Student: The target is a NUDIX domain-containing protein from Cytophagales. Where does our 63-residue minibinder sit on it?

The target sequence: MLSVMSEKDPKINAQELYGNRIRVRACGVCIENDRVLMIGHRAILGENTFWSPPGGGVELGEMAEDALRREFLEETGLEIEVGKLLLMNEFVNLPLHGIELFFVVKRVGGELTLGHDPEMNLGEQLIQKIEWLSLDEIKSLNLSEKHQFWQKFGSFNEIIA

The starting binder: MVKFKDLTPEQQEEAVDRAVALAVDYAEEMNGGKPLTPSEYMFVLKELGDPFLEQAVKEVAEQ

Folding the sequences together gives this model.
């Protein structure tokens, strides 16, 4: 974030900097022992944790896999091998246009450590915990606590097969 | 100018809370006053949240 922009109305700054642009996020679905690695965030809708796979924004000039490896390491301490694209979720709510890419990933190194860095963006400042959740645990979460795509799968075998 | 990292832990938590509220209000205003899906809110916070955090830091530091 540029320092000049921090002195303006934040709504205007967000529209001028991020509005009318396509934003792409790359996220990793890492499944081990019938559990998926999930980041728990402070509640944004009421009192409940919001859970999502690790990941982050793709920057101009950066390949999506490289963004995913970078963000996955920053958030979890893990080094990953990026596999197949599982699904793409897209929404258009101009001036906001978002594309979310969910890749299947495999841990190949590192040590699981909750990432917490004062220089991380707002969404990453919300991160409170990192846990391995079963699909049953994910399905028992309220819709306000998770990404809607989890409703598409009856088992992790559908994801990793 | 005060940065997020210069705040006490208590001030940092307050700044995050304020920034989330500002970002949620922004997202709903963009959507004609209607709520977004949970994943869309998280997308906004992760991709568009930094200006709101910067404003919240300023407000908390000036209290």
């Amino acid at each position: 974030m540029l320092s000049v922009m921090s002195e303006k109305d934040p709504k205007i700054n967000a529209q001028e900097l991020y509005g009318n642009r396509i934003r792409v996020r790359a996220c990793g679905v890492c499944i081990e022992n019938d559990r998926v690695l999930m980041i728990g965030h402070r509640a944004i809708l009421g009192e409940n944790t919001f859970w999502s796979p690790p990941g982050g924004g793709v920057e101009l000039g950066e390949m999506a896999e490289d963004a995913l490896r970078r963000e996955f390491l920053e958030e979890t301490g893990l080094e990953i091998e990026v596999g197949k694209l599982l699904l793409m979720n897209e929404f258009v709510n101009l001036p906001l246009h978002g594309i979310e890419l969910f890749f299947v990933v495999k841990r190949v190194g590192g040590e699981l450590t909750l990432g917490h860095d004062p220089e991380m963006n707002l969404g990453e400042q919300l991160i409170q915990k990192i846990e391995w959740l079963s699909l049953d645990e994910i399905k028992s979460l309220n819709l306000s606590e998770k990404h809607q795509f989890w409703q598409k799968f009856g088992s992790f075998n559908e994801i990793i097969a | 100018m005060v940065k997020f990292k210069d705040l006490t832990p208590e001030q940092q938590e307050e700044a995050v809370d304020r920034a989330v509220a500002l970002a949620v209000d922004y997202a709903e205003e963009m959507n004609g006053g209607k709520p977004l899906t949970p994943s869309e809110y998280m997308f906004v916070l992760k991709e568009l949240g930094d200006p709101f955090l910067e404003q919240a830091v300023k407000e908390v530091a000036e209290q």

Tutor: The site includes a basic pair, R23 and R25, hydrophobic patches around I44, F50, F91 and L96, and the stretch from P118 to L126. The binder's second helix makes most of the contacts, helped by its first. All structures and binding changes here are computed predictions, not observations.

Student: I'll name binder substitutions first, then their target partners. What about E40→R + K46→H in helix 2? E40 touches target F91, while K46 hydrogen-bonds to H41 and lies near the like-charged R25.

Tutor: Computed binding is essentially unchanged, so the starting design remains the current lead. R40 still touches F91, and H46 keeps the H41 bond. Histidine may ease the repulsion, but a salt bridge to target R42 disappears elsewhere.

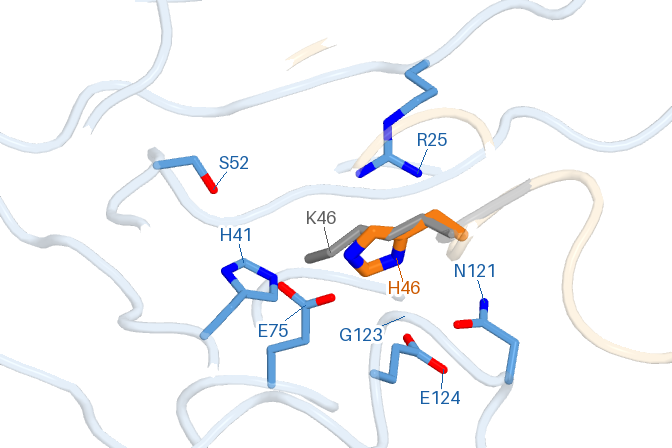
K46→H near target R25, H41 and E124, with the old side chain gray, the new one orange and target residues blue. Dashes in these pictures mark polar contacts in a single prediction; only those that persist from model to model count as bonds in the text.

Student: And E40→K + E47→F? E40 lies against target F91, and E47, also in helix 2, forms salt bridges with R23 and R25.

Tutor: That design is predicted to bind more weakly. K40 keeps its contact, and F47 rests against both arginines but cannot balance their charge, which is the likely cost.

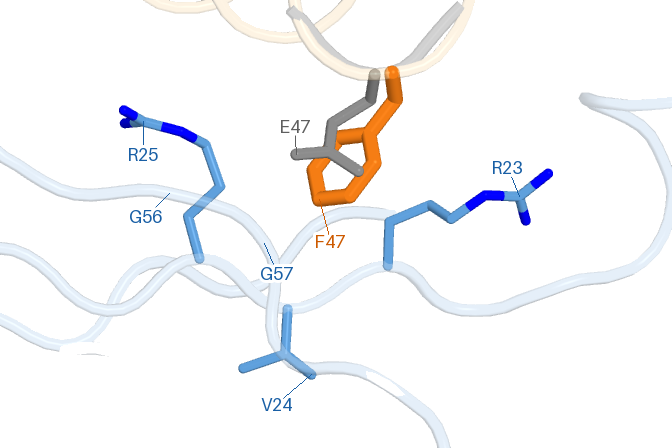
E47→F beside target R23, V24, R25 and G57.

Student: How does E29→I + E47→D fare? E29 in helix 1 pairs with target K11, and E47 with the two arginines.

Tutor: Computed binding goes down. I29 only grazes K11, and D47 bridges to R23 alone, probably because aspartate is one carbon shorter. Either lost salt bridge could be responsible.

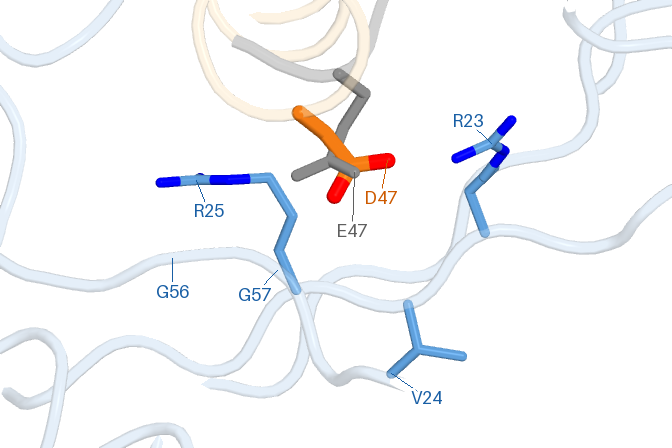
E47→D with target R23 and R25.

Student: What of E40→R + E47→P + E54→G? These helix 2 glutamates meet target F91, the arginine pair and S6, respectively.

Tutor: It is expected to be a far weaker binder, and it has no reliable placement on the target. Proline removes the charge facing the arginines, and both proline and glycine tend to destabilize helices, so the helix itself may suffer.

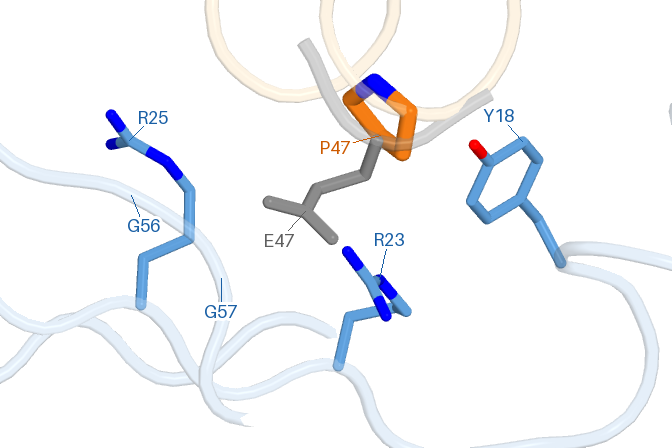
E47→P near target Y18, R23 and R25.

Student: What happens with F4→V + L48→M? F4, in the opening loop, touches target P118 and Q125. L48, in helix 2, rests on Y18 and L96.

Tutor: This design is predicted to bind more tightly and becomes the current lead. V4 keeps P118, and M48 keeps both partners. Binder K5 gains a backbone hydrogen bond to target E119, so the smaller valine may let the loop settle closer, though neither substitution is tested alone.

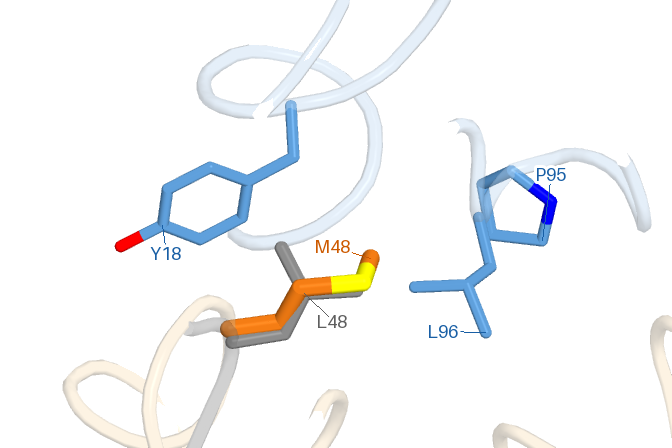
L48→M among target Y18, P95 and L96.

Student: From there, what about S39→T + F43→E + M48→K in helix 2? S39 touches target H147 and bonds to Q148. F43 nestles among R23, R25, F91, L96, G98 and E100, while M48 meets Y18 and L96.

Tutor: Computed binding drops sharply, leaving no trustworthy arrangement to inspect. Two hydrophobic side chains become charged, and burying charges beside nonpolar surfaces is probably costly.

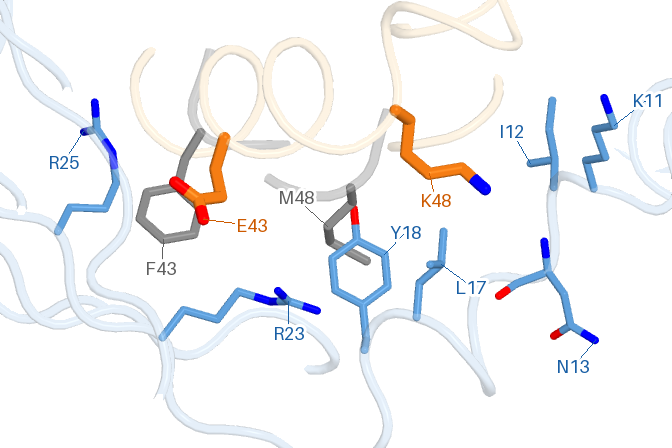
F43→E + M48→K, with target L17, Y18, R23 and R25.

Student: And V24→I + L45→M + Q55→H? V24 in helix 1 just brushes target I44 and L45. In helix 2, the binder's own L45 touches I44 and L122 and bonds backbone to backbone with G123, while Q55 meets P10.

Tutor: Computed binding goes up, and all three join the current lead. I24 now packs against target I44, M45 adds L126 to the old contacts, and H55 stays on P10. Fuller hydrophobic packing is a plausible reason, but the credit belongs to the set.

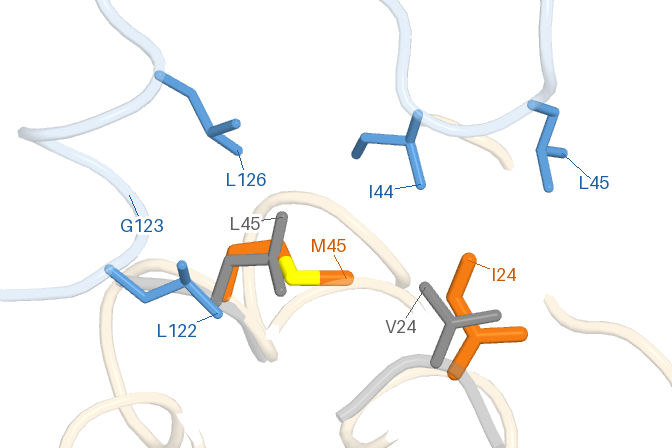
L45→M + V24→I near target I44, L122 and L126.

Student: What does R18→K + V44→L do? R18 in helix 1 has no consistent partner, and V44 in helix 2 touches target L96.

Tutor: It is predicted to bind about as tightly, so neither is kept. K18 still lacks a steady contact and L44 still meets L96, as one might expect from such conservative substitutions.

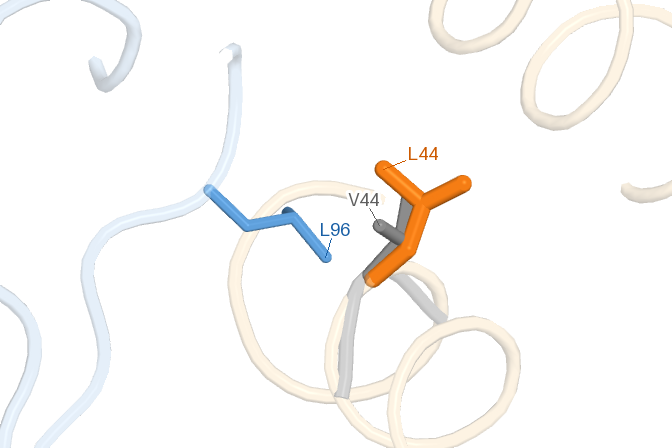
V44→L beside target L96.

Student: How about V20→I + A27→S + M42→N? In helix 1, V20 touches target L122 and L126, and A27 touches P95. M42 in helix 2 spans H41, I44, F50 and L126.

Tutor: Computed binding holds level, and the current lead stays. I20 keeps L126, S27 keeps P95, and N42 retains only F50. The methionine's broad packing therefore seems dispensable.

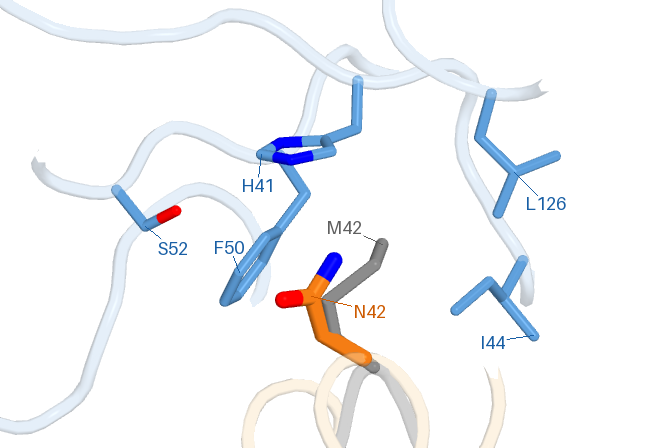
M42→N with target H41, I44, F50 and L126.

Student: Suppose the pairing is M30→E + M42→N. M30 in helix 1 lies on target P95, and M42 has those same partners.

Tutor: It is expected to be a comparable binder and is not carried forward. E30 stays against P95, and N42 again touches just F50, supporting the idea that a small, neutral polar residue is tolerated there.

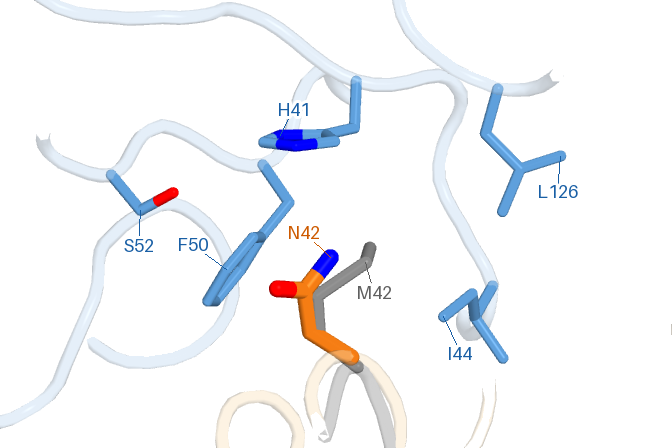
M42→N near target H41, F50 and S52.

Student: What about Q12→T + M45→W + F52→D? Q12 in helix 1 has no regular contact. M45 sits among target I44, L122 and L126, and F52, later in helix 2, covers P10, K11 and A14.

Tutor: This one is predicted to bind much more weakly, with its position on the target uncertain. Tryptophan may be too bulky for its niche, and aspartate gives up a broad nonpolar face. Their effects cannot be separated.

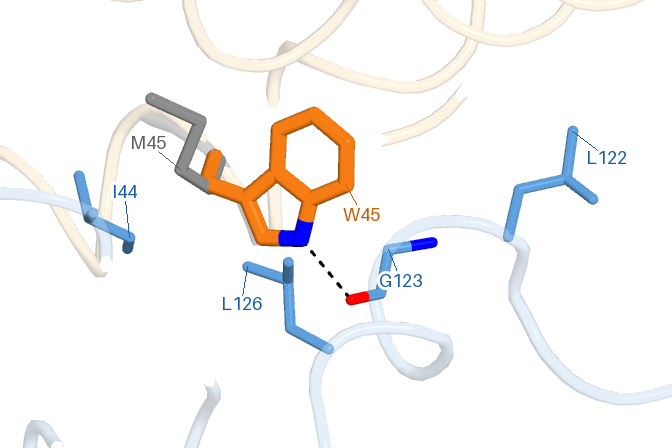
M45→W with target I44, L122, G123 and L126.

Student: And E40→R + F43→S? E40 now touches target F91 and L96 and bonds to N93. F43 occupies the pocket that includes the arginines, F91 and L96.

Tutor: It is expected to be a weaker binder. R40 preserves those contacts, whereas S43 scarcely reaches L96 and E100. Since E40→R appears in an earlier neutral design, losing the aromatic ring is the likelier cause.

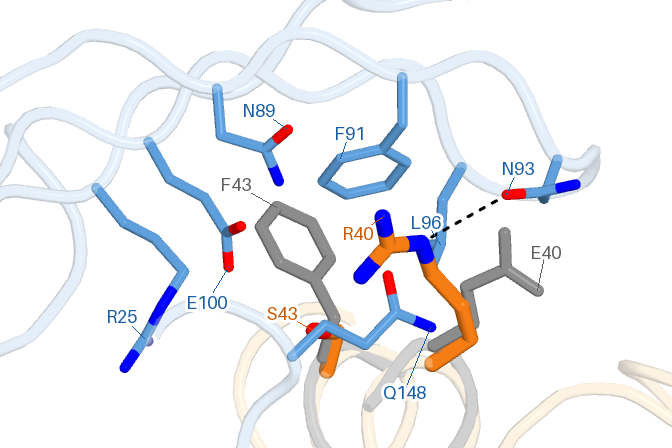
E40→R + F43→S near target F91, N93, L96 and E100.

Student: What comes of M30→L + M48→L? Both methionines touch target P95, and M48 also meets Y18.

Tutor: Computed binding hardly moves, so both methionines stay. L30 keeps P95, while L48 rests on Y18 and L96. Either hydrophobic residue seems to serve at binder position 48, hinting that F4→V matters more in the earlier gain.

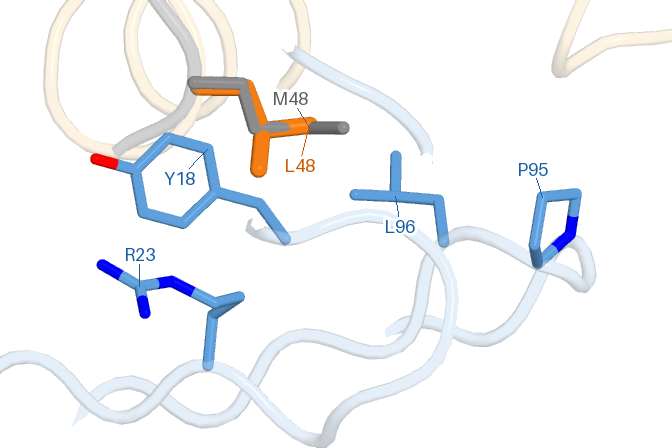
M48→L among target Y18, P95 and L96.

Student: And D25→E + M45→L? D25 in helix 1 forms a salt bridge with target K11, and M45 contacts I44, L122 and L126.

Tutor: The design is predicted to bind about equally well, leaving the current lead in place. E25 keeps the bridge. Binder L45 loses L126 but retains the backbone bond to G123, so methionine's extra reach may not be essential.

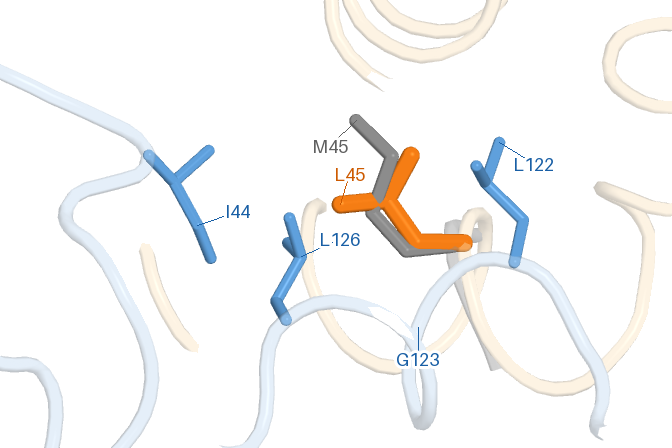
M45→L beside target I44, L122, G123 and L126.

Student: How does P38→D + M42→E + M48→L do? P38, early in helix 2, touches target F50 and S144. M42 covers H41, I44, F50 and L126, and M48 meets Y18 and P95.

Tutor: Computed binding goes down steeply. D38 keeps its partners and L48 trades P95 for L96. E42 touches F50 and bonds to target S52, but lies near the target's acidic E100. Repulsion could explain why glutamate fares worse than asparagine, although D38 may contribute.

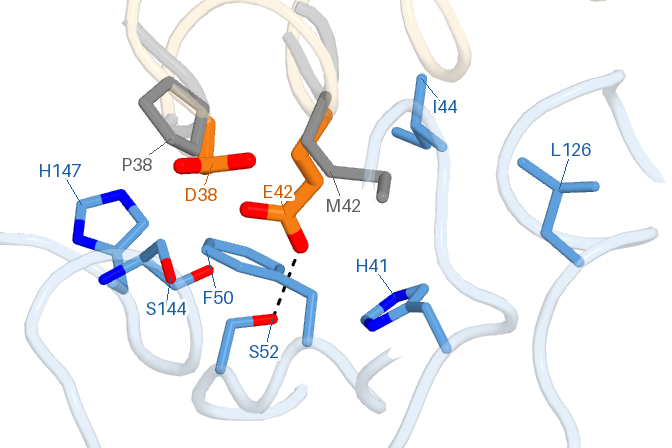
M42→E + P38→D near target F50, S52 and S144.

Student: What about P38→S + M42→N + V44→Y? P38 and M42 start with those same contacts, and V44 rests on target L96.

Tutor: It is expected to be a stronger binder and becomes the current lead. S38 keeps its packing and adds a hydrogen bond to the backbone of target S144. N42 touches F50 and bonds to H41, while Y44 covers both P95 and L96. Earlier designs with M42→N are neutral, so the gain probably involves S38, Y44 or the combination.

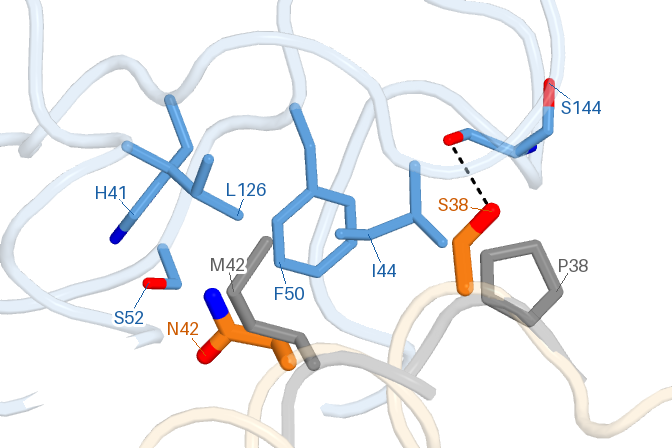
M42→N + P38→S near target H41, F50 and S144.

Student: And S39→W + N42→F + D50→H, all in helix 2? S39 touches target F91 and bonds to the Q148 backbone. N42 meets H41 and F50, while D50 touches N121 and bonds to the L122 backbone.

Tutor: It is predicted to bind far more weakly. W39 adds F50 and a bond to H147, F42 touches H41 and F50, and H50 merely skims Y18. The original hydrogen bonds vanish at all three positions, which may outweigh both the added packing and binder K46's new salt bridges to target E75 and E124.

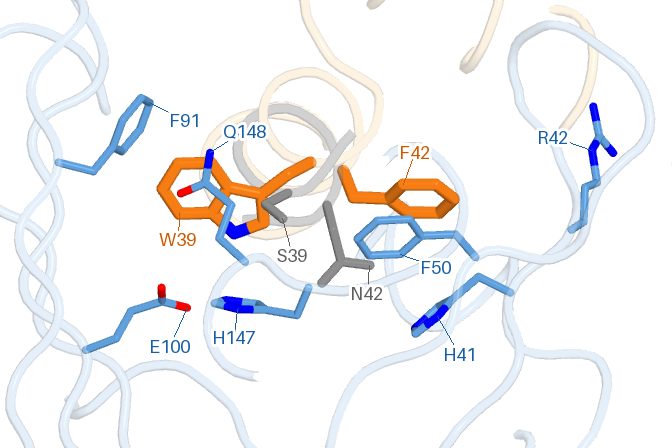
S39→W + N42→F among target H41, F50, F91, H147 and Q148.

Student: What of V16→Q + I24→M + E47→Y? In helix 1, V16 touches target Q125 and I24 touches I44. E47 bridges both arginines and bonds to the G57 backbone.

Tutor: Computed binding falls a long way, and no dependable bound structure emerges. Losing glutamate's charge fits the other results at binder position 47, though the helix 1 substitutions may add to the loss.

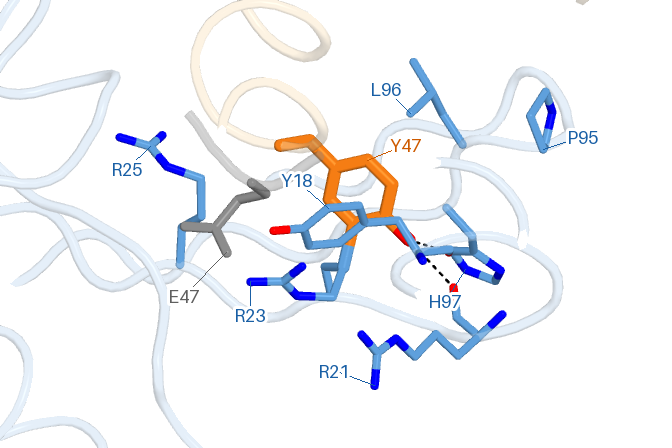
E47→Y near target Y18, R23 and R25.

Student: Which design comes out best overall?

Tutor: The one carrying F4→V + V24→I + P38→S + M42→N + V44→Y + L45→M + L48→M + Q55→H. It is predicted to bind far more tightly than the start, with a confidently modelled interface.

Its sequence: MVKVKDLTPEQQEEAVDRAVALAIDYAEEMNGGKPLTSSEYNFYMKEMGDPFLEHAVKEVAEQ

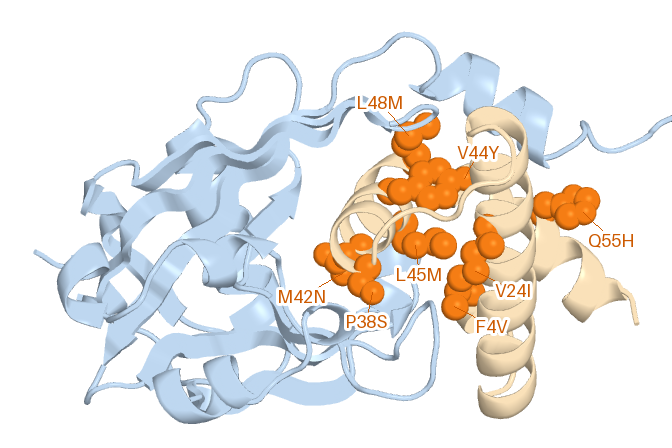
The whole final complex, with the target pale blue, the binder pale orange and side chains that differ from the start as orange spheres.

Student: So what does this target want from a binder?

Tutor: The predictions favor a helix with glutamate at 47, reaching both target R23 and R25, and phenylalanine at 43, filling the neighboring pocket. Around these they favor hydrophobic packing: methionine or leucine at binder positions 45 and 48, isoleucine at 24, tyrosine at 44 over target P95 and L96, and phenylalanine at 52. Small hydrogen-bonding side chains suit binder positions 38, 39, 42 and 50, and valine suits the loop at 4.

They disfavor shortening or replacing E47, losing the ring at 43, and putting an acid at 42 near target E100. Charges at 48 or 52 and bulky aromatics at 39, 42 or 45 also accompany large predicted losses. Because the substitutions come in groups, these preferences are inferences, best supported at binder positions 47 and 43.